Researcher: The site is mostly beta strand, with greasy side chains lying among charged ones. How does a small helical binder cover the greasy parts without stranding a charge or a backbone polar group away from water? The target is the 19 kDa polypeptide of DNA-directed RNA polymerase II.

Target sequence: MFYVKDFTHIIHLNACYLGPNIQSLLKDYLYKTIEGSCTSSGYIISVLDIEDVSEGKISLNGLTSFNIKYKALVLRPFKDEIIEATVVEMNKMGLFASVGPLTVFISNHQMPADTYILKESVVRLKIIGTKIDSFKIYAVGTLNDEYLGIIS

Starting minibinder: MMEKLVKILKEAGYGADAERLQFNAENPEEAYLPNGEPLAEYSMEELVIVLEKLVRFVEYWKRKR

Predicted structure:
């Protein structure tokens, strides 16, 4: 679930931001824009290292482009991972459990018969499907296996 | 340091990652990630930085709950 990955990101700045402190400004912009965002590789927990910052290149409409290479810690759920999450919502279709930025839906079909689970319960679940969009990490989970279910 | 990271991950609900991290530290030649990226390639100095970031991440999400 936790991974260190290399990324490249292009920053476009208006010329009014170009000055002697451009390196510090690009670094702060990168942290502000990227940390806590979702990518195809997962949720960006933290930028660990800024490995390279290109020279500025003037583009259309007077914007200056910078290519930044960085290393970051990411969270990405995979199928068959076992996690412990807290039930935050319930409806007639199932329950939603969360751990950090991850929300897992467990349908009624993915629970043993006569299962009784309350909001704020902690459940051990297995991930059976994942989806990452530009805003959130989603997963679908099951309690229908050995050693899964309510743990507190 | 590794023991602290493993403990924090287990307590926050990331037990599978804690087990994988411990296995990778104990078996560096056999270390792997689900996507094939090896954690064991990082130096002790790099792992200390990762630990700090993970601790802050876990603490942040505990408070949001």
């Amino acid at each position: 679930m936790f991974y260190v990955k290399d990324f490249t990101h292009i920053i476009h700045l208006n010329a009014c931001y170009l000055g002697p402190n451009i390196q510090s400004l690009l670094k702060d912009y990168l942290y502000k824009t990227i940390e806590g965002s979702c990518t195809s590789s997962g949720y960006i927990i933290s930028v660990l290292d800024i490995e390279d910052v290109s020279e500025g290149k003037i583009s259309l409409n007077g914007l200056t482009s910078f290519n930044i290479k960085y290393k970051a810690l990411v969270l990405r759920p995979f199928k068959d991972e076992i996690i412990e999450a807290t039930v935050v919502e319930m409806n007639k279709m199932g329950l939603f459990a969360s751990v950090g930025p991850l929300t897992v839906f467990i349908s009624n079909h993915q629970m043993p018969a006569d299962t009784y689970i309350l909001k704020e319960s902690v459940v051990r679940l297995k991930i059976i499907g994942t989806k990452i969009d530009s805003f959130k990490i989603y997963a679908v989970g099951t309690l229908n296996d050995e050693y899964l279910g309510i743990i507190s | 340091m590794m023991e602290k990271l493993v403990k924090i991950l287990k307590e926050a609900g990331y037990g599978a990652d804690a087990e994988r991290l411990q296995f990778n530290a104990e078996n560096p030649e056999e270390a792997y990630l689900p996507n094939g990226e090896p954690l064991a390639e990082y130096s002790m100095e790099e792992l200390v930085i990762v630990l700090e970031k993970l601790v802050r991440f876990v603490e942040y999400w505990k408070r949001k709950r």

Modeller: Every structure and binding verdict here comes from computation, not from measurement. The starting design has no reliable predicted placement on the target.

Researcher: Take V50->I in the binder's third helix, where the valine has no contacts we can trust.

Modeller: This mutant is more likely to bind, by the model, and becomes the best design so far. I50 rests against the target's L48. The extra carbon probably lets it reach that leucine and help seat the helix.

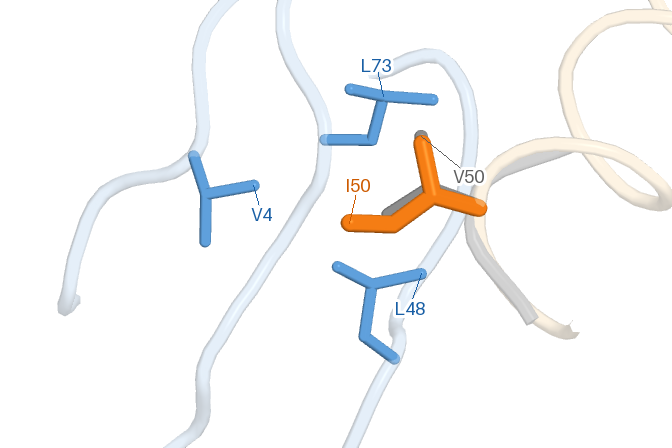
V50->I near target V4, L48 and L73, with the old side chain gray, the new one orange and target residues blue. In every panel, a dashed line is a polar contact in that particular model; the text follows the consensus of the predictions, so the two can differ.

Researcher: What about I50->W, replacing the isoleucine that meets target L48?

Modeller: Binding becomes far less likely in the model, which can no longer place the binder reliably. The spot seems to need a particular size, with valine too short and tryptophan too bulky. I50 stays.

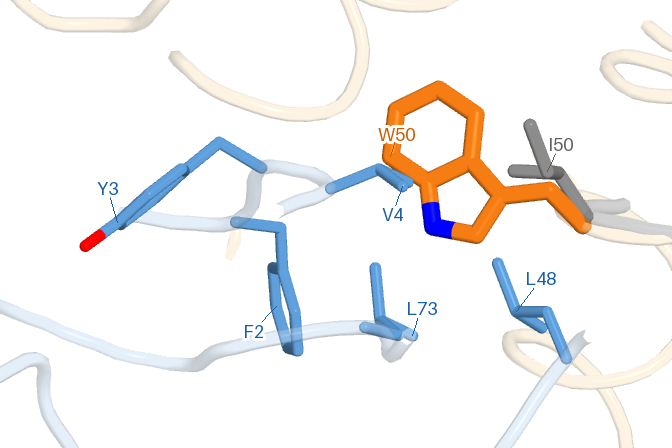
I50->W near target F2, V4, L48 and L73.

Researcher: In the second helix, R20 only grazes target F2. How does R20->Y fare?

Modeller: The model finds it much less likely to bind, with no dependable pose. So faint a contact doesn't explain that, though a rigid ring may fit badly where a flexible, charged chain can adapt.

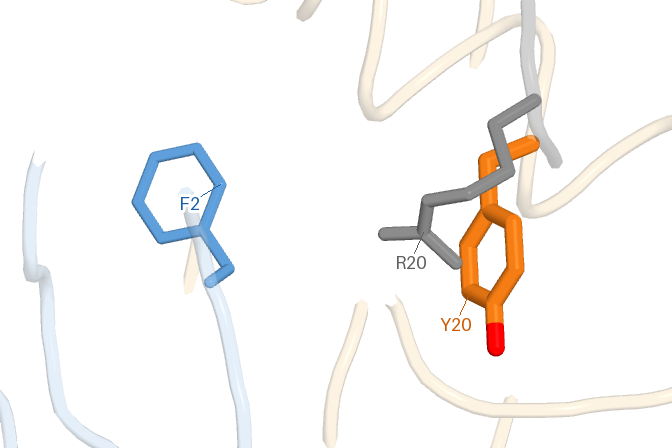
R20->Y laid onto the earlier design's pose, beside target F2.

Researcher: Next is D17->Y, in the same helix. The aspartate touches target M1 and F2, hydrogen-bonds to the M1 backbone, and sits near the like charge of E81.

Modeller: Predicted binding is far less likely, and the placement turns uncertain. The backbone hydrogen bond is probably worth more than relief from E81, and tyrosine is too long to make it the same way.

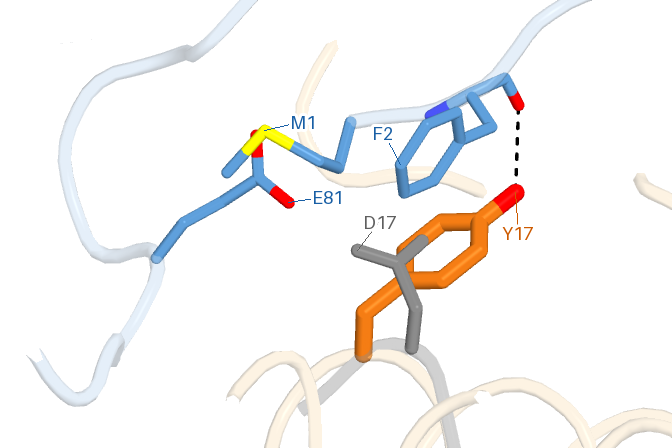
D17->Y near target M1, F2 and E81.

Researcher: And L39->D? That loop leucine has no consistent contact with the target.

Modeller: By the model it is far more likely to bind, so we carry it forward. D39 only brushes target Y3 and V4, but the pose shifts. Binder R20 gains a hydrogen bond to the F2 backbone, and binder L33 meets Y3 and F78. The binder gives up contacts from L9 to F2 and Y14 to L75, plus a backbone hydrogen bond from G13 to E84. The aspartate may favor a better loop arrangement, since its own contacts explain little.

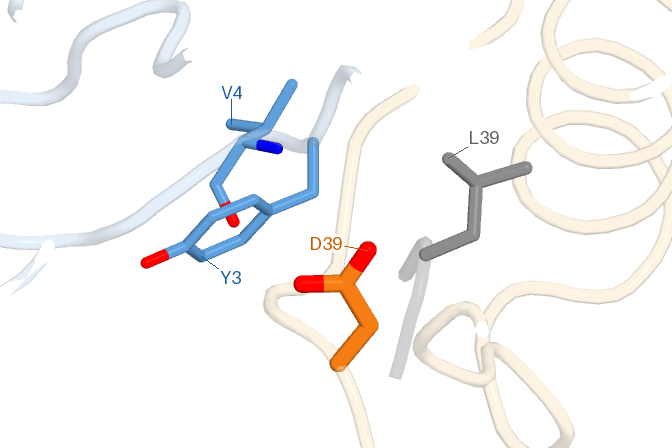
L39->D near target Y3 and V4, with the old binder laid onto the new pose.

Researcher: Y14, in the second helix, lies against target M1, F2 and V99. What does Y14->L do?

Modeller: The modelled likelihood of binding hardly moves, and we keep tyrosine. Leucine retains only F2, and binder E46 loses its salt bridge to target K71. Covering F2 may be the main job here.

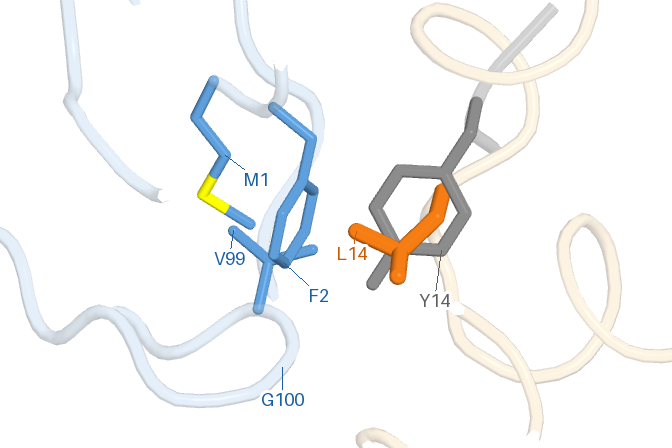
Y14->L near target M1, F2, V99 and G100.

Researcher: Consider F57->Y in the third helix. The phenylalanine nestles among target F2, I45, L75 and P101.

Modeller: It is about as likely to bind, by the model, so F57 stays. Tyrosine keeps F2 and I45 but not the others, and binder K53 loses touch with target S46. The ring apparently does the work, and a hydroxyl adds nothing in such greasy surroundings.

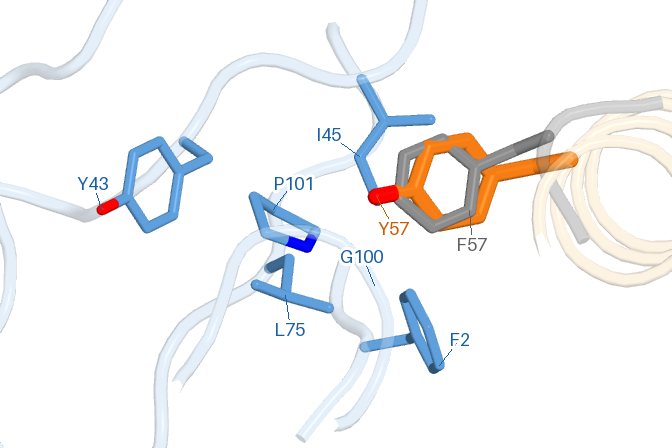
F57->Y near target F2, I45, L75 and P101.

Researcher: In the loop, N35 leans on target F78. What happens with N35->L?

Modeller: The model makes this mutant far less likely to bind. The pose shifts and L35 meets F2 instead. Binder Y14 gains target L75 and binder W61 gains Y43, but L33 and P34 both leave F78, and L33 also leaves Y3. Asparagine often stabilizes turns, so it may hold this loop in shape.

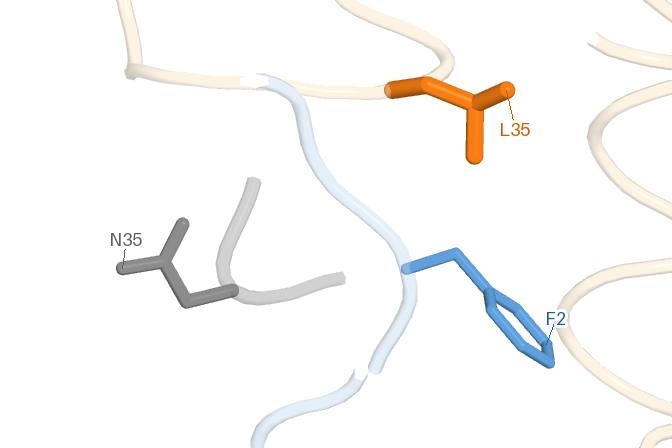
N35->L beside target F2, with the old binder laid onto the new pose.

Researcher: How about G13->L, at a loop glycine that just skims target E84?

Modeller: Its predicted chance of binding falls sharply, and no trustworthy pose remains. The contact says little about why. Glycine may allow a backbone bend that leucine resists.

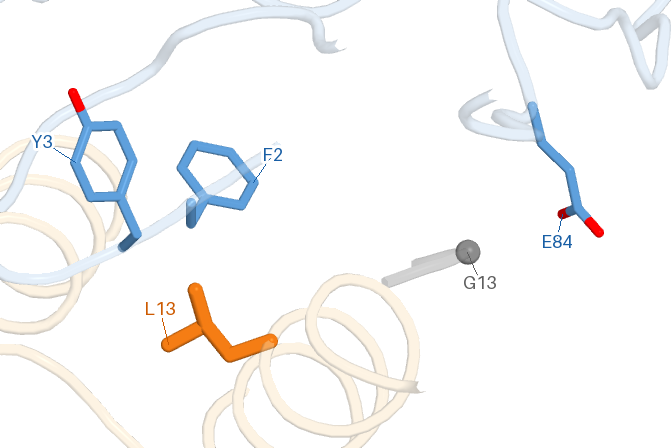
G13->L laid onto the earlier design's pose, near target F2, Y3 and E84.

Researcher: A40, in the loop, sits against target V4 and K5. What of A40->F?

Modeller: That is much less likely to bind, by the model, which fails to settle on a placement. The loop runs close to the target's first strand here, probably leaving room for a methyl group but not a ring.

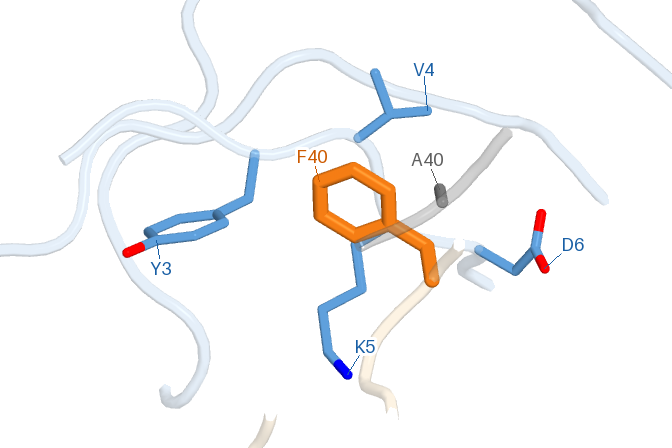
A40->F near target Y3, V4, K5 and D6.

Researcher: L54, in the third helix, contacts target F2 and L73. Does L54->I matter?

Modeller: Binding is neither more nor less likely in the model, and leucine stays. Isoleucine meets the same residues, though binder Y14 loses target V99. Either branching pattern seems to fill this hydrophobic space.

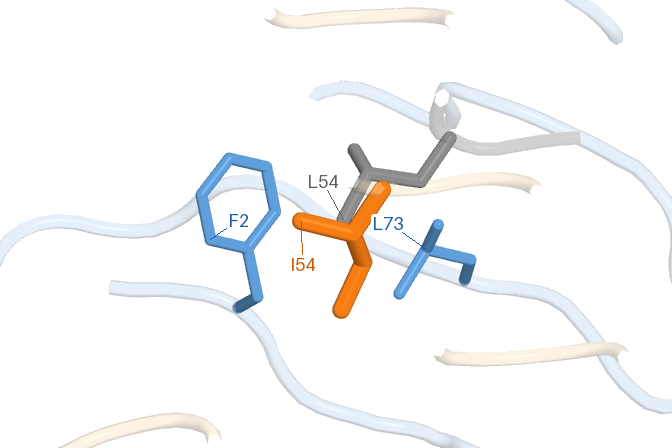
L54->I near target F2 and L73.

Researcher: E41->R reverses a loop charge. The glutamate's backbone hydrogen-bonds to target K71.

Modeller: The prediction is essentially unchanged, so we keep E41. Arginine makes the same bond. Because the backbone supplies it, the side chain's charge probably matters little.

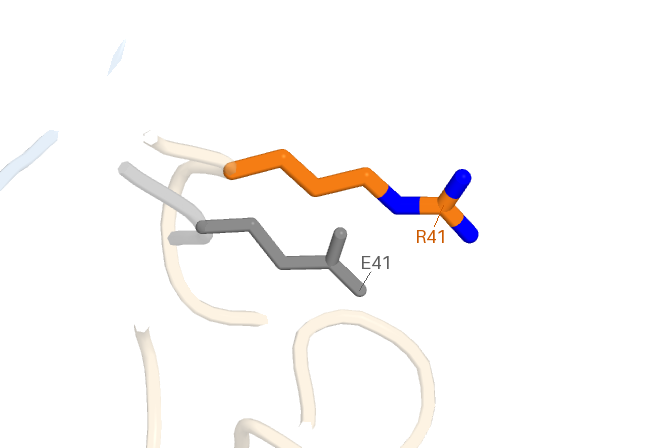
E41->R, with no target residue close enough to be drawn.

Researcher: Back to the tyrosine against target M1, F2 and V99. What about Y14->N?

Modeller: The model rates binding as far less likely and cannot dock it with confidence. Since leucine is tolerated, the missing ring is unlikely to be the cause. A short polar side chain probably covers F2 poorly.

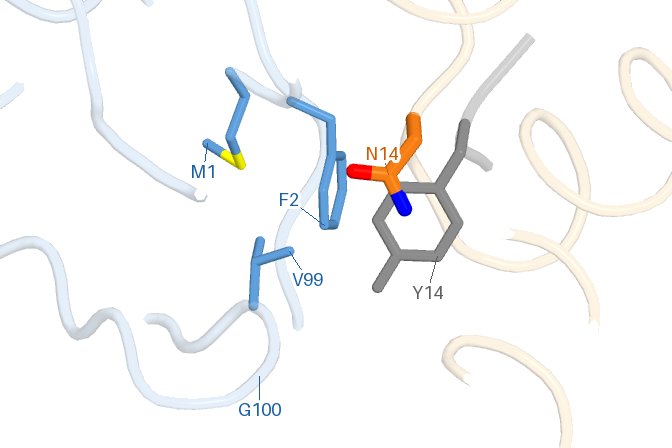
Y14->N near target M1, F2, V99 and G100.

Researcher: L21, in the second helix, has only a glancing contact with target F2. And L21->V?

Modeller: This mutant is far less likely to bind, by the model. V21 has no lasting target contact, and the loop suffers: L33 loses target F78, A40 loses V4, and E41 loses its bond to K71 while nearing the like charge of D6. Leucine may brace the binder's own fold, which a shorter residue less suited to helices would do poorly.

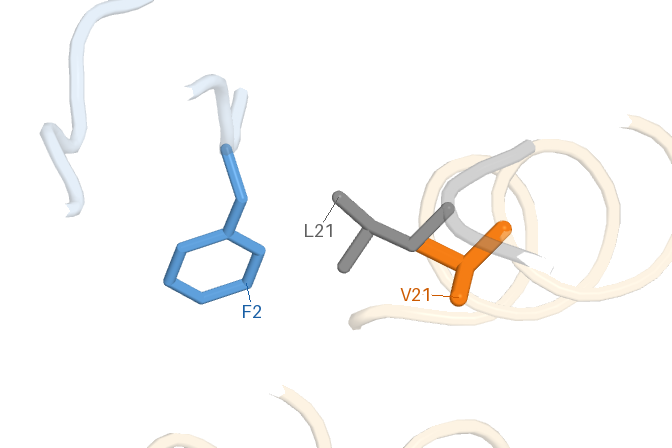
L21->V beside target F2.

Researcher: The loop's L33 lies on target Y3 and F78. How does L33->D come out?

Modeller: It is more likely to bind in the model, and is now the best design so far. D33 still touches both rings and adds a salt bridge to target K5. That lysine also gains a salt bridge from binder D39 and hydrogen bonds from the backbones of E37 and P38, while Y14 loses target V99. The loop seems to close around the positive charge.

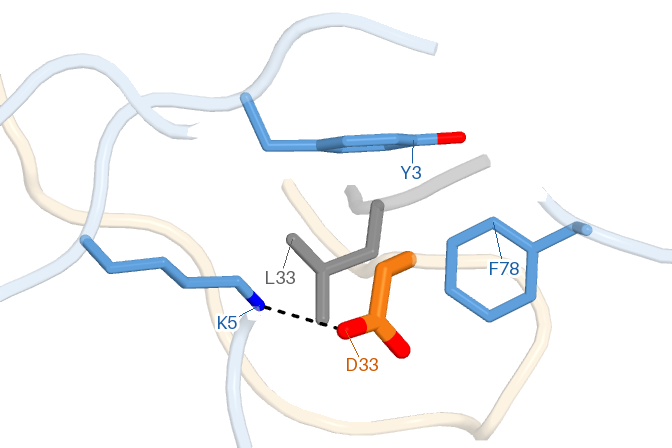
L33->D near target Y3, K5 and F78, with the old binder laid onto the new pose.

Researcher: Binder Y14 now touches target M1 and F2. What does Y14->W bring?

Modeller: The modelled chance of binding stays about level, and tyrosine remains. Tryptophan keeps those contacts and reaches I83 and V99, but binder W61 loses V99 and K62 loses its salt bridge to target E84. The gains and losses probably cancel.

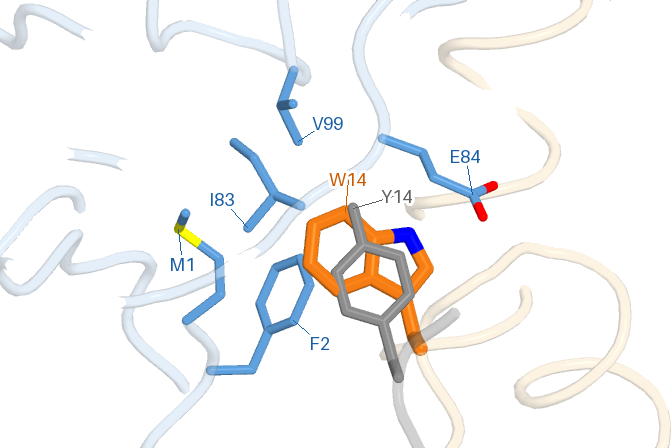
Y14->W near target M1, F2, I83, E84 and V99.

Researcher: P34, in the loop, also rests on target Y3 and F78. What about P34->F?

Modeller: By the model, that swap is less likely to bind. Phenylalanine meets both rings, but the E37 backbone loses its hydrogen bond to target K5. Proline's rigidity may help shape the loop around that lysine.

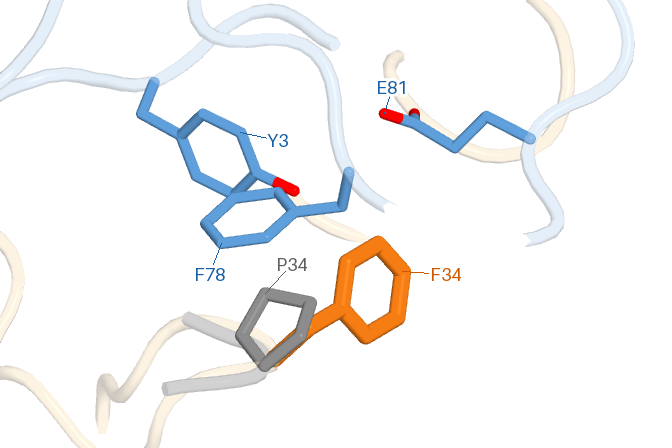
P34->F near target Y3, F78 and E81.

Researcher: W61, in the third helix, spreads over target A85, S98, V99 and G100. What follows from W61->S?

Modeller: Binding is predicted to be far less likely, with no credible pose left. Serine presumably cannot cover the surface that the broad ring does.

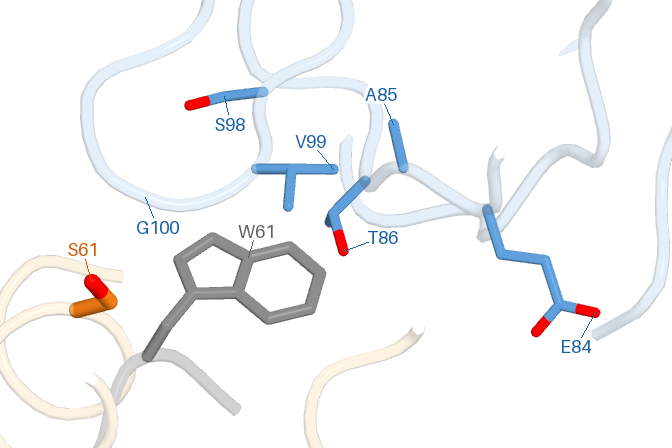
W61->S near target A85, S98, V99 and G100.

Researcher: Which design is best overall?

Modeller: The one carrying V50->I/L39->D/L33->D. By the model it is far more likely to bind than the start, and its interface is confidently predicted.

Final sequence: MMEKLVKILKEAGYGADAERLQFNAENPEEAYDPNGEPDAEYSMEELVIILEKLVRFVEYWKRKR

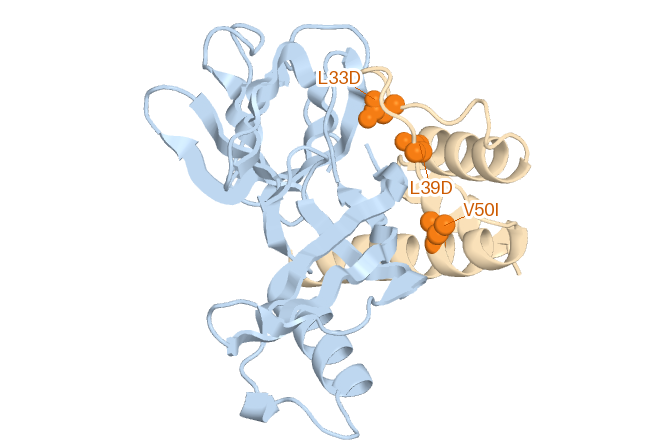
The whole final complex, with the target pale blue, the binder pale orange and side chains that differ from the start as orange spheres.

Researcher: So what does this target want from a binder?

Modeller: The predictions favor well-fitted hydrophobic cover on its strands. On the binder, that means isoleucine at 50 against target V4 and L48, leucine or isoleucine at 54 against F2 and L73, an aromatic ring at 57 near F2 and I45, and tryptophan at 61 over A85 and S98 to G100. Position 14 needs a sizeable hydrophobic side chain against target F2.

They also favor polar partners along the target's first strand. Binder D17 and R20 hydrogen-bond to the backbone at its start, a small A40 pairs with the V4 backbone, and D33 and D39 meet the charge of K5. Binder G13, L21, P34 and N35 are worth keeping, probably for shape, while the side chain at 41 appears freer to vary.

The predictions disfavor bulky rings at binder positions 17, 20, 34, 40 and 50, leucine at 13 or 35, and small polar residues at 14 or 61. Even a residue that scarcely meets the target may be holding the interface in place.